The target is ribose 5-phosphate isomerase B.

Target sequence: MDTYSSPQTRIGLAADHAGYPLKQALKEYLQRTGLTVVDFGTNSTDSVDYPDYAHPLAQAIQSHTVDCGVAVCGSGNGISIALNHQPGIRAALCWIPELARLARAHNDANVLTLPGRFIASSTAVECLQAFMETPFEGGRHQRRIDKIEE

Starting minibinder sequence: DIKKKLLERLKKNPKDEDTIFKLGIYLGYKGELEESKKYAKRLDKVTKNPYDKKYYKSVFDEQVKQNKKYPDPDVSYWGYSKEQRKLIDNMLSH

The predicted pose of the binder on its target:
Amino acid sequence: MDTYSSPQTRIGLAADHAGYPLKQALKEYLQRTGLTVVDFGTNSTDSVDYPDYAHPLAQAIQSHTVDCGVAVCGSGNGISIALNHQPGIRAALCWIPELARLARAHNDANVLTLPGRFIASSTAVECLQAFMETPFEGGRHQRRIDKIEE
Amino acid sequence: DIKKKLLERLKKNPKDEDTIFKLGIYLGYKGELEESKKYAKRLDKVTKNPYDKKYYKSVFDEQVKQNKKYPDPDVSYWGYSKEQRKLIDNMLSH
Repeated sequence: MDTYSSPQTRIGLAADHAGYPLKQALKEYLQRTGLTVVDFGTNSTDSVDYPDYAHPLAQAIQSHTVDCGVAVCGSGNGISIALNHQPGIRAALCWIPELARLARAHNDANVLTLPGRFIASSTAVECLQAFMETPFEGGRHQRRIDKIEE
Repeated sequence: DIKKKLLERLKKNPKDEDTIFKLGIYLGYKGELEESKKYAKRLDKVTKNPYDKKYYKSVFDEQVKQNKKYPDPDVSYWGYSKEQRKLIDNMLSH
């Protein structure tokens, strides 16, 4: 029930310049699935600062303009840190599908972050699929997550 | 030991996109740019989606720039810190 696999799901995308090429490949994939995609940039490989793209994605999730997000930078660390400073955002850096499944199942992650210089696009798609289709388990995991915002 | 592990995986599945990509990135990261280019070419041949081809080309073109900027692979894994290098090695090794 608590998955991002509904046809009405809205997904936000964000990347800095290092993540831009992977973001475009993932955007094409998502558009083929028919889901609503909102792309917050960047729009080229020209050098930019990743917080400038993390913030609009976070705001869209906070305002329920999108249900979840995918964010990409070079290693994935910078954009993950920027996102996780935003209230209510749970960004999970993943480079294999099992990490994406666990981030959803145990941590109710609402942003998948990816290392845009160090992941094959086929593996990134597998991570995205695992992220979207895996429900949050609730229970003790909900109790632990509630403490994050205390 | 990452190279040996990836080569063993490639023997089992010679067209595996993930393994070919990781070999190409790992070798470039270690300064073996000519061997890395062979895997980039092999990756392009097994990749059908033009958006994926563009992504891979962008990654390997950036790798060339990084190797020029950081030419000694024993000193500078593209300028990454010791902690970042451990993360990258883990990502590439699975």

All structures and binding outcomes described here are computed predictions, not measurements.

The first mutant carries Q84E, at a helical position where the binder's glutamine has no steady contact with the target. Compared with the starting design, which serves as the baseline, it is predicted to bind far more weakly. Glu84 only grazes target Ser75 and Asn77, and the binder shifts position. A negative charge may be poorly tolerated here, although such light contacts do not establish the cause.

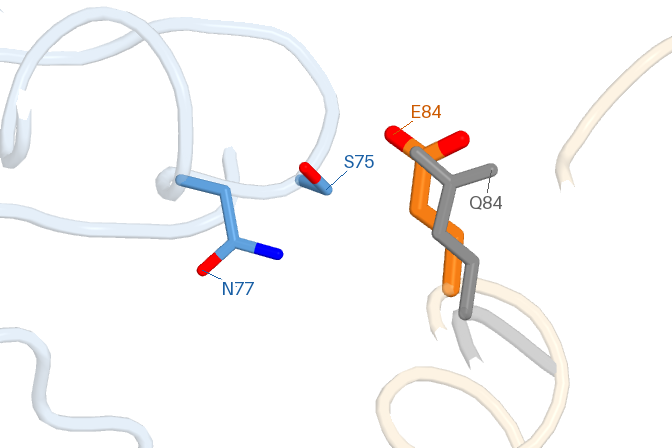
Q84E beside target Ser75 and Asn77, with the old side chain in gray, the new one in orange and target residues in blue. Throughout, dashed lines are the polar contacts of just the one model drawn; the text counts only contacts that most of the models share.

In E17Y/E62D, the swaps replace binder Glu17, which brushes target Ala120, Ser121 and Ser122, and binder Glu62, which forms a salt bridge with target Arg117. The pair is expected to weaken binding. Tyr17 lightly touches target Ser122 and Asp62 keeps the salt bridge, so the contacts do not explain the loss. Neither swap is kept.

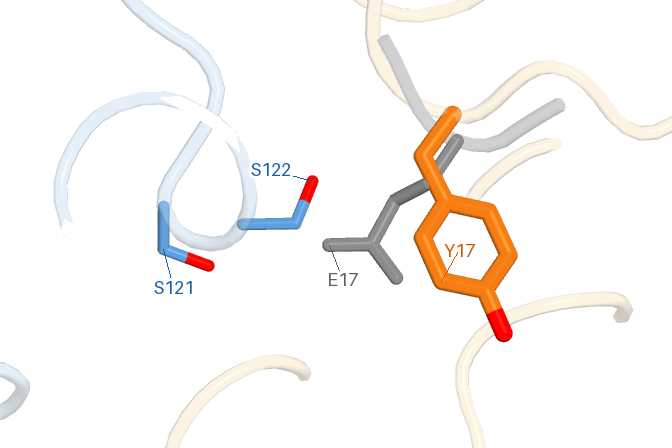
E17Y with target Ser121 and Ser122.

F21S/L87M alters binder Phe21, which rests on target Phe118, Ile119 and Ala120, and binder Leu87, which lies against target Trp95. Introduced into the baseline, the swaps produce a predicted loss in binding. Ser21 scarcely reaches target Ala120, and Met87 settles against target Asn77 instead of Trp95. Stripping an aromatic ring from a hydrophobic loop is a plausible cause, but the swaps are not tested separately.

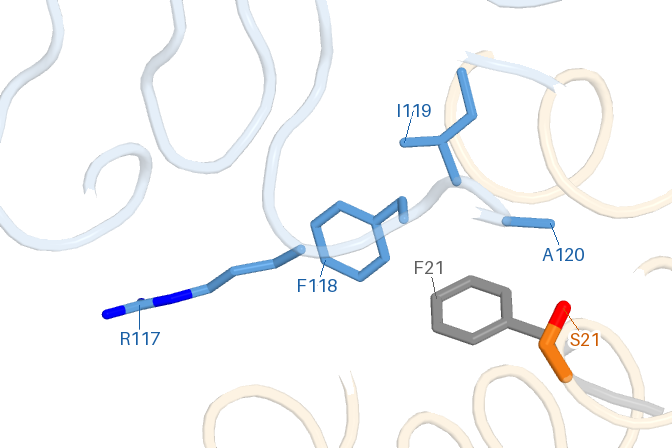
F21S with target Arg117, Phe118, Ile119 and Ala120.

Y56S replaces a binder tyrosine that packs against target Ala120 and Ser121 and hydrogen-bonds to the backbone and side chain of Ser121. Relative to the baseline, predicted affinity is sharply lowered. Ser56 makes no steady contact with the target. Serine retains a hydroxyl, but probably lacks the reach to deliver it and the ring to pack alongside it.

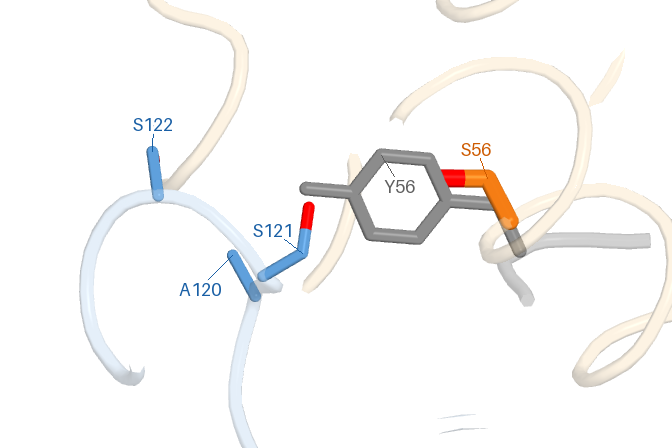
Y56S with target Ala120, Ser121 and Ser122.

The Y55L/H94F mutant changes binder Tyr55, which contacts target Pro21, Leu22 and Ser121 and hydrogen-bonds to the backbone of Gly116 and Ile119. It also changes binder His94, a terminal residue that skims target Ile96. The computed consequence is greatly weakened binding. No reliable bound arrangement emerges, so new contacts cannot be assigned. Leucine's inability to form side-chain hydrogen bonds is a likely factor, though H94F may contribute.

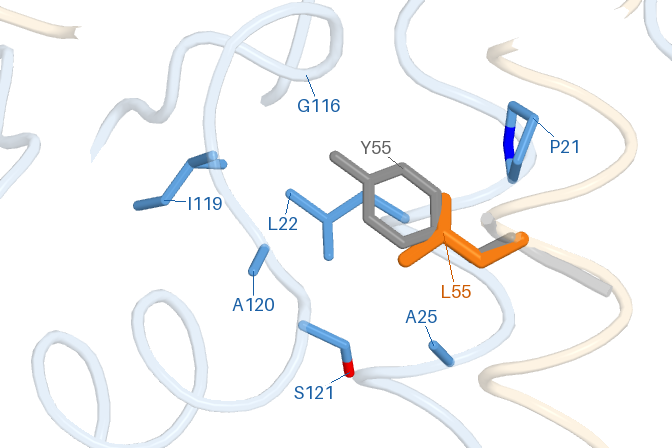
Y55L with target Pro21, Leu22, Ala25, Gly116, Ile119, Ala120 and Ser121.

L87F enlarges the binder side chain that lies against target Trp95. The mutant and the baseline are predicted to bind about equally. Phe87 still packs against Trp95, and some packing appears elsewhere, including binder Met91 against target Phe118. Extra hydrophobic bulk at position 87 seems to be tolerated without benefit, and the baseline keeps its leucine.

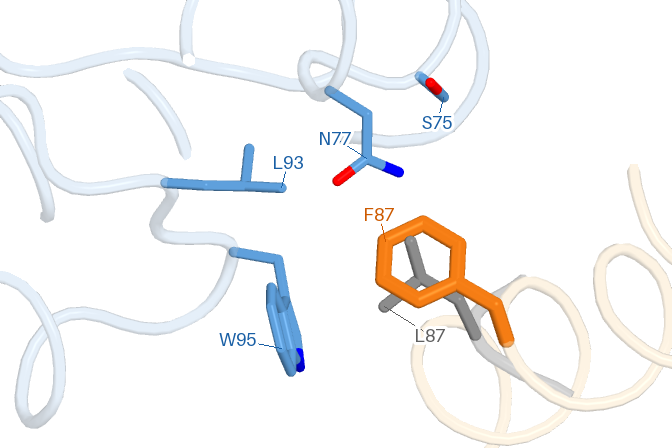
L87F with target Ser75, Asn77, Leu93 and Trp95.

Y56K puts a long, positively charged side chain in place of the binder tyrosine that engages target Ala120 and Ser121. The swap is expected to weaken binding severely. The mutant cannot be placed on the target with confidence. Together with Y56S, this suggests that length and hydrogen-bonding capacity are not enough without the rigid ring.

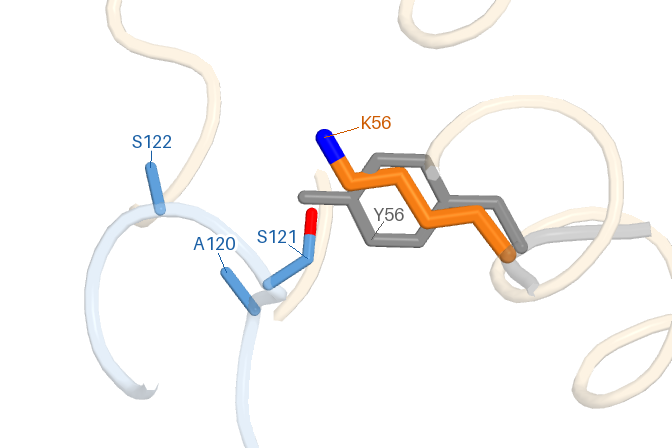
Y56K, overlaid on the baseline's bound position, with target Ala120, Ser121 and Ser122.

Y51D replaces the binder tyrosine that lies across Ala25 and Glu28 on a target helix. In the baseline, this swap produces a modelled loss in binding. Asp51 forms a salt bridge with target Arg32 but sits close to the like charge of Glu28. Binder Tyr56 also loses its packing and backbone hydrogen bond with target Ser121, and binder Glu62 loses its salt bridge to target Arg117. Repulsion and lost packing probably outweigh the new charge pair.

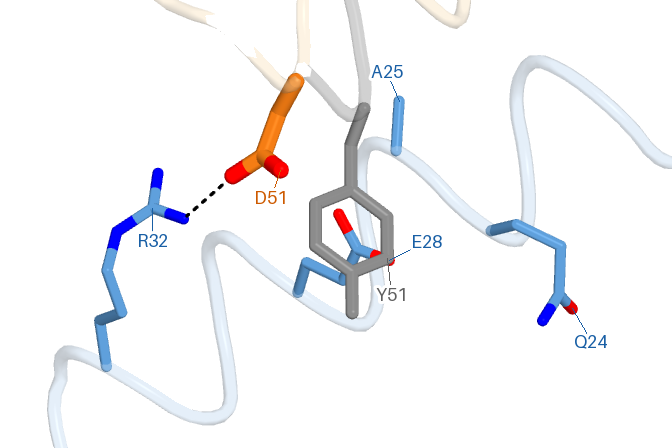
Y51D with target Gln24, Ala25, Glu28 and Arg32.

E17A/Y56F trims binder Glu17, in marginal contact with target Ala120 to Ser122, and removes the hydroxyl of binder Tyr56, which hydrogen-bonds to target Ser121. Predicted affinity falls far below that of the baseline. Neither Ala17 nor Phe56 holds a steady target contact. The hydroxyl may be needed to seat the ring, although a contribution from E17A cannot be excluded. The starting design remains the baseline.

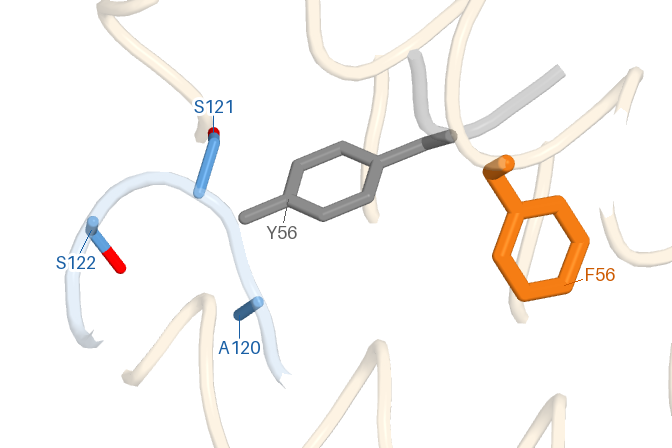
Y56F with target Ala120, Ser121 and Ser122.

Y55H/E62D changes binder Tyr55, which packs against target Pro21, Leu22 and Ser121 and bonds to the backbone of Gly116 and Ile119, along with binder Glu62, the partner of target Arg117. The predicted consequence is strengthened binding, and this mutant becomes the baseline. His55 stays against target Pro21 and Leu22 and hydrogen-bonds to the Gly116 backbone and to Ser121, while binder Tyr56 gives up its bond to the Ser121 side chain. Asp62 keeps the salt bridge, and binder Val59 now packs against target Arg117. A smaller polar ring may fit this site better, but neither swap is tested alone, so the gain belongs to the pair.

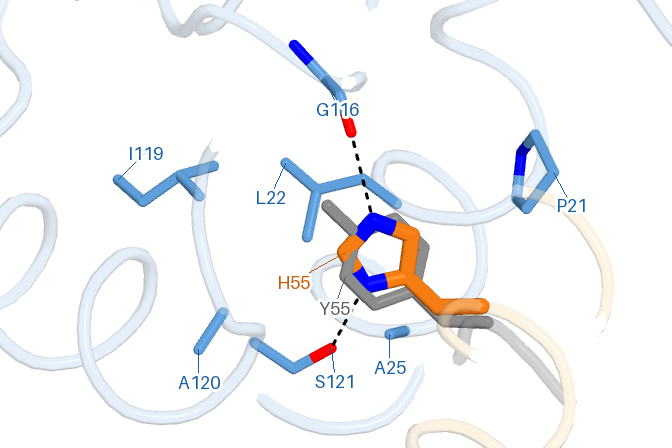
Y55H with target Pro21, Leu22, Ala25, Gly116, Ile119, Ala120 and Ser121.

S58F replaces a small residue on the same binder helix, in contact with target Pro21. Against the baseline, the mutant is predicted to bind more tightly, and the swap is carried forward. Phe58 covers target Ala18 and Thr45 as well as Pro21. The ring probably buries a largely nonpolar surface that serine leaves open.

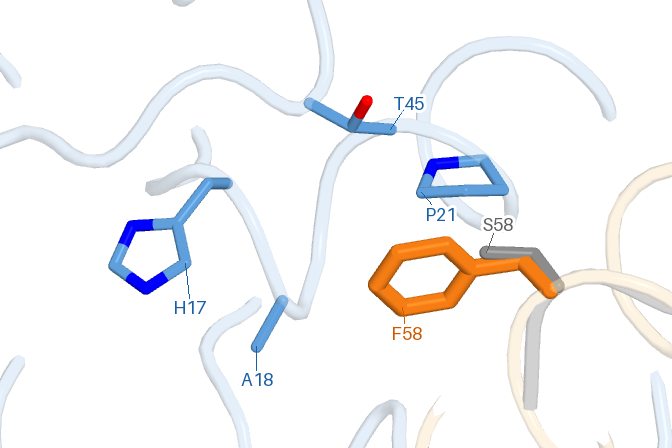
S58F with target His17, Ala18, Pro21 and Thr45.

F58A reduces that ring, which spans target Ala18, Pro21 and Thr45, to a methyl group. The expected effect is weaker binding. Ala58 reaches only Pro21, and packing is also lost between binder Tyr51 and target Gln24 and between binder Met91 and target Phe118. Since serine and alanine both fall short of phenylalanine, size appears to matter here. Phe58 stays.

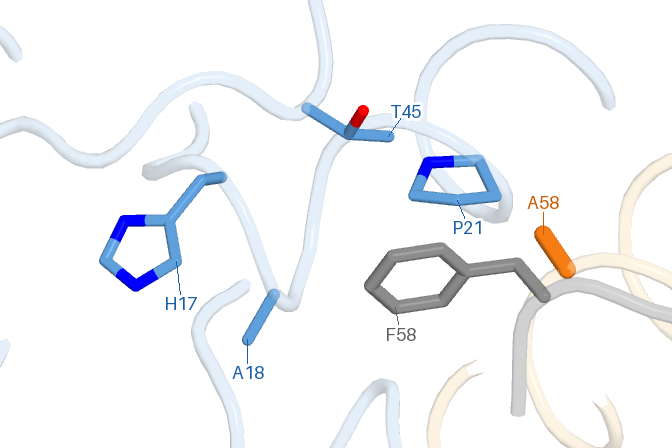
F58A with target His17, Ala18, Pro21 and Thr45.

E17K reverses the charge of a binder residue that now just brushes target Ser122. Introduced into the baseline, it produces essentially no change in predicted binding. Lys17 makes the same faint contact, and binder Met91 gains packing against target Leu93. The sign of the charge seems to matter little at this peripheral position, and the swap is not adopted.

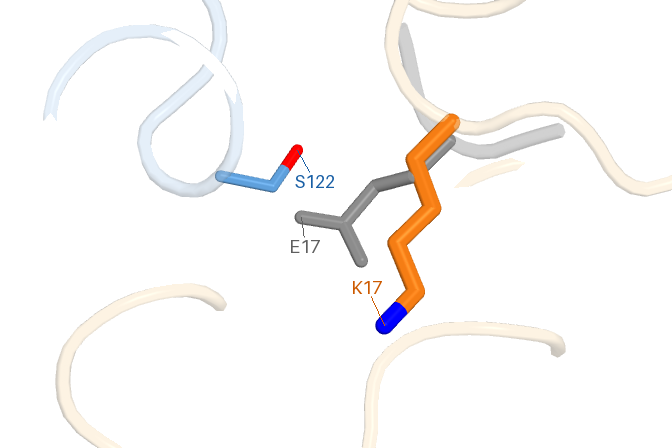
E17K with target Ser122.

Y51D is next applied to the updated baseline, in which binder Tyr51 covers target Gln24, Ala25 and Glu28. Modelled affinity is lowered, and the tyrosine is retained. Asp51 touches Ala25 and Glu28 but again brings like charges together, and binder Asn49 loses its hydrogen bond to target Glu28. The same result in both backgrounds suggests that an acid is a poor match for this part of the target helix.

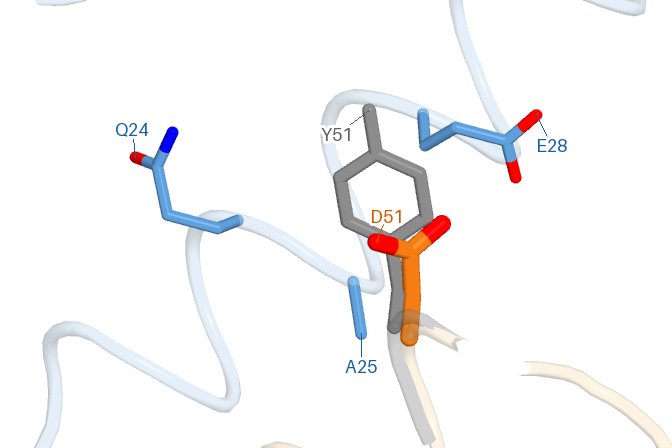
Y51D with target Gln24, Ala25 and Glu28.

L87Q places a polar amide where the binder's leucine packs against target Trp95. The computed consequence is strengthened binding, and the swap is kept. Gln87 gives up the Trp95 contact and hydrogen-bonds to target Asn77. Given that phenylalanine brings no gain, a matched polar contact appears to be worth more here than hydrophobic packing.

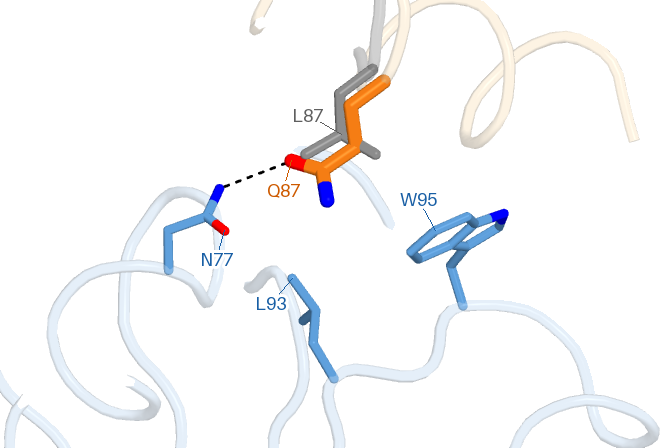
L87Q with target Asn77, Leu93 and Trp95.

The best design overall carries Y55H/S58F/E62D/L87Q. It is predicted to bind far more strongly than the starting design, and its interface is modelled with confidence.

Final sequence: DIKKKLLERLKKNPKDEDTIFKLGIYLGYKGELEESKKYAKRLDKVTKNPYDKKHYKFVFDDQVKQNKKYPDPDVSYWGYSKEQRKQIDNMLSH

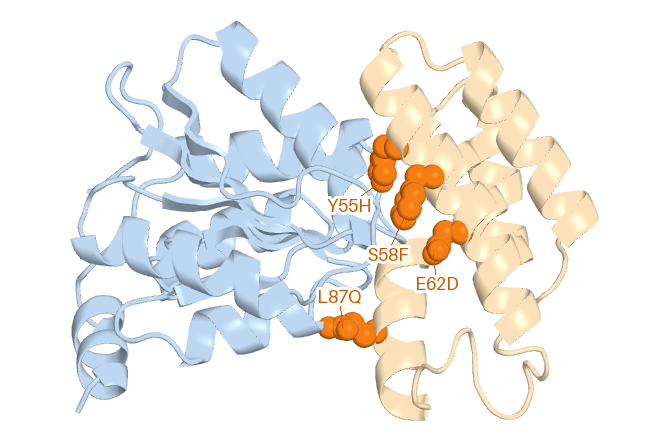
The final complex, with the target in pale blue, the binder in pale orange and the side chains that differ from the start as orange spheres.

The predictions favor a binder that surrounds target Phe118 with hydrophobic side chains, here Phe21, Ile25, Trp78, Tyr80, Ile88, Met91 and Leu92, although none of these is tested alone. Along the binder helix that carries positions 51 to 62, they favor tyrosine at 51 over target Gln24, Ala25 and Glu28, and tyrosine at 56 against target Ala120 and Ser121. A large ring at 58 covers target Ala18, Pro21 and Thr45. A hydrogen-bonding ring at 55 engages the target's Gly116 backbone, and an acid at 62 pairs with target Arg117, with histidine and aspartate the preferred combination. At binder position 87, an amide that reaches target Asn77 is preferred to added hydrophobic bulk.

The predictions disfavor acids at binder positions 51 and 84, a small side chain at 58 and every tested replacement of Tyr56. Less certainly, because they come from paired swaps, they also argue against serine at 21 and leucine at 55.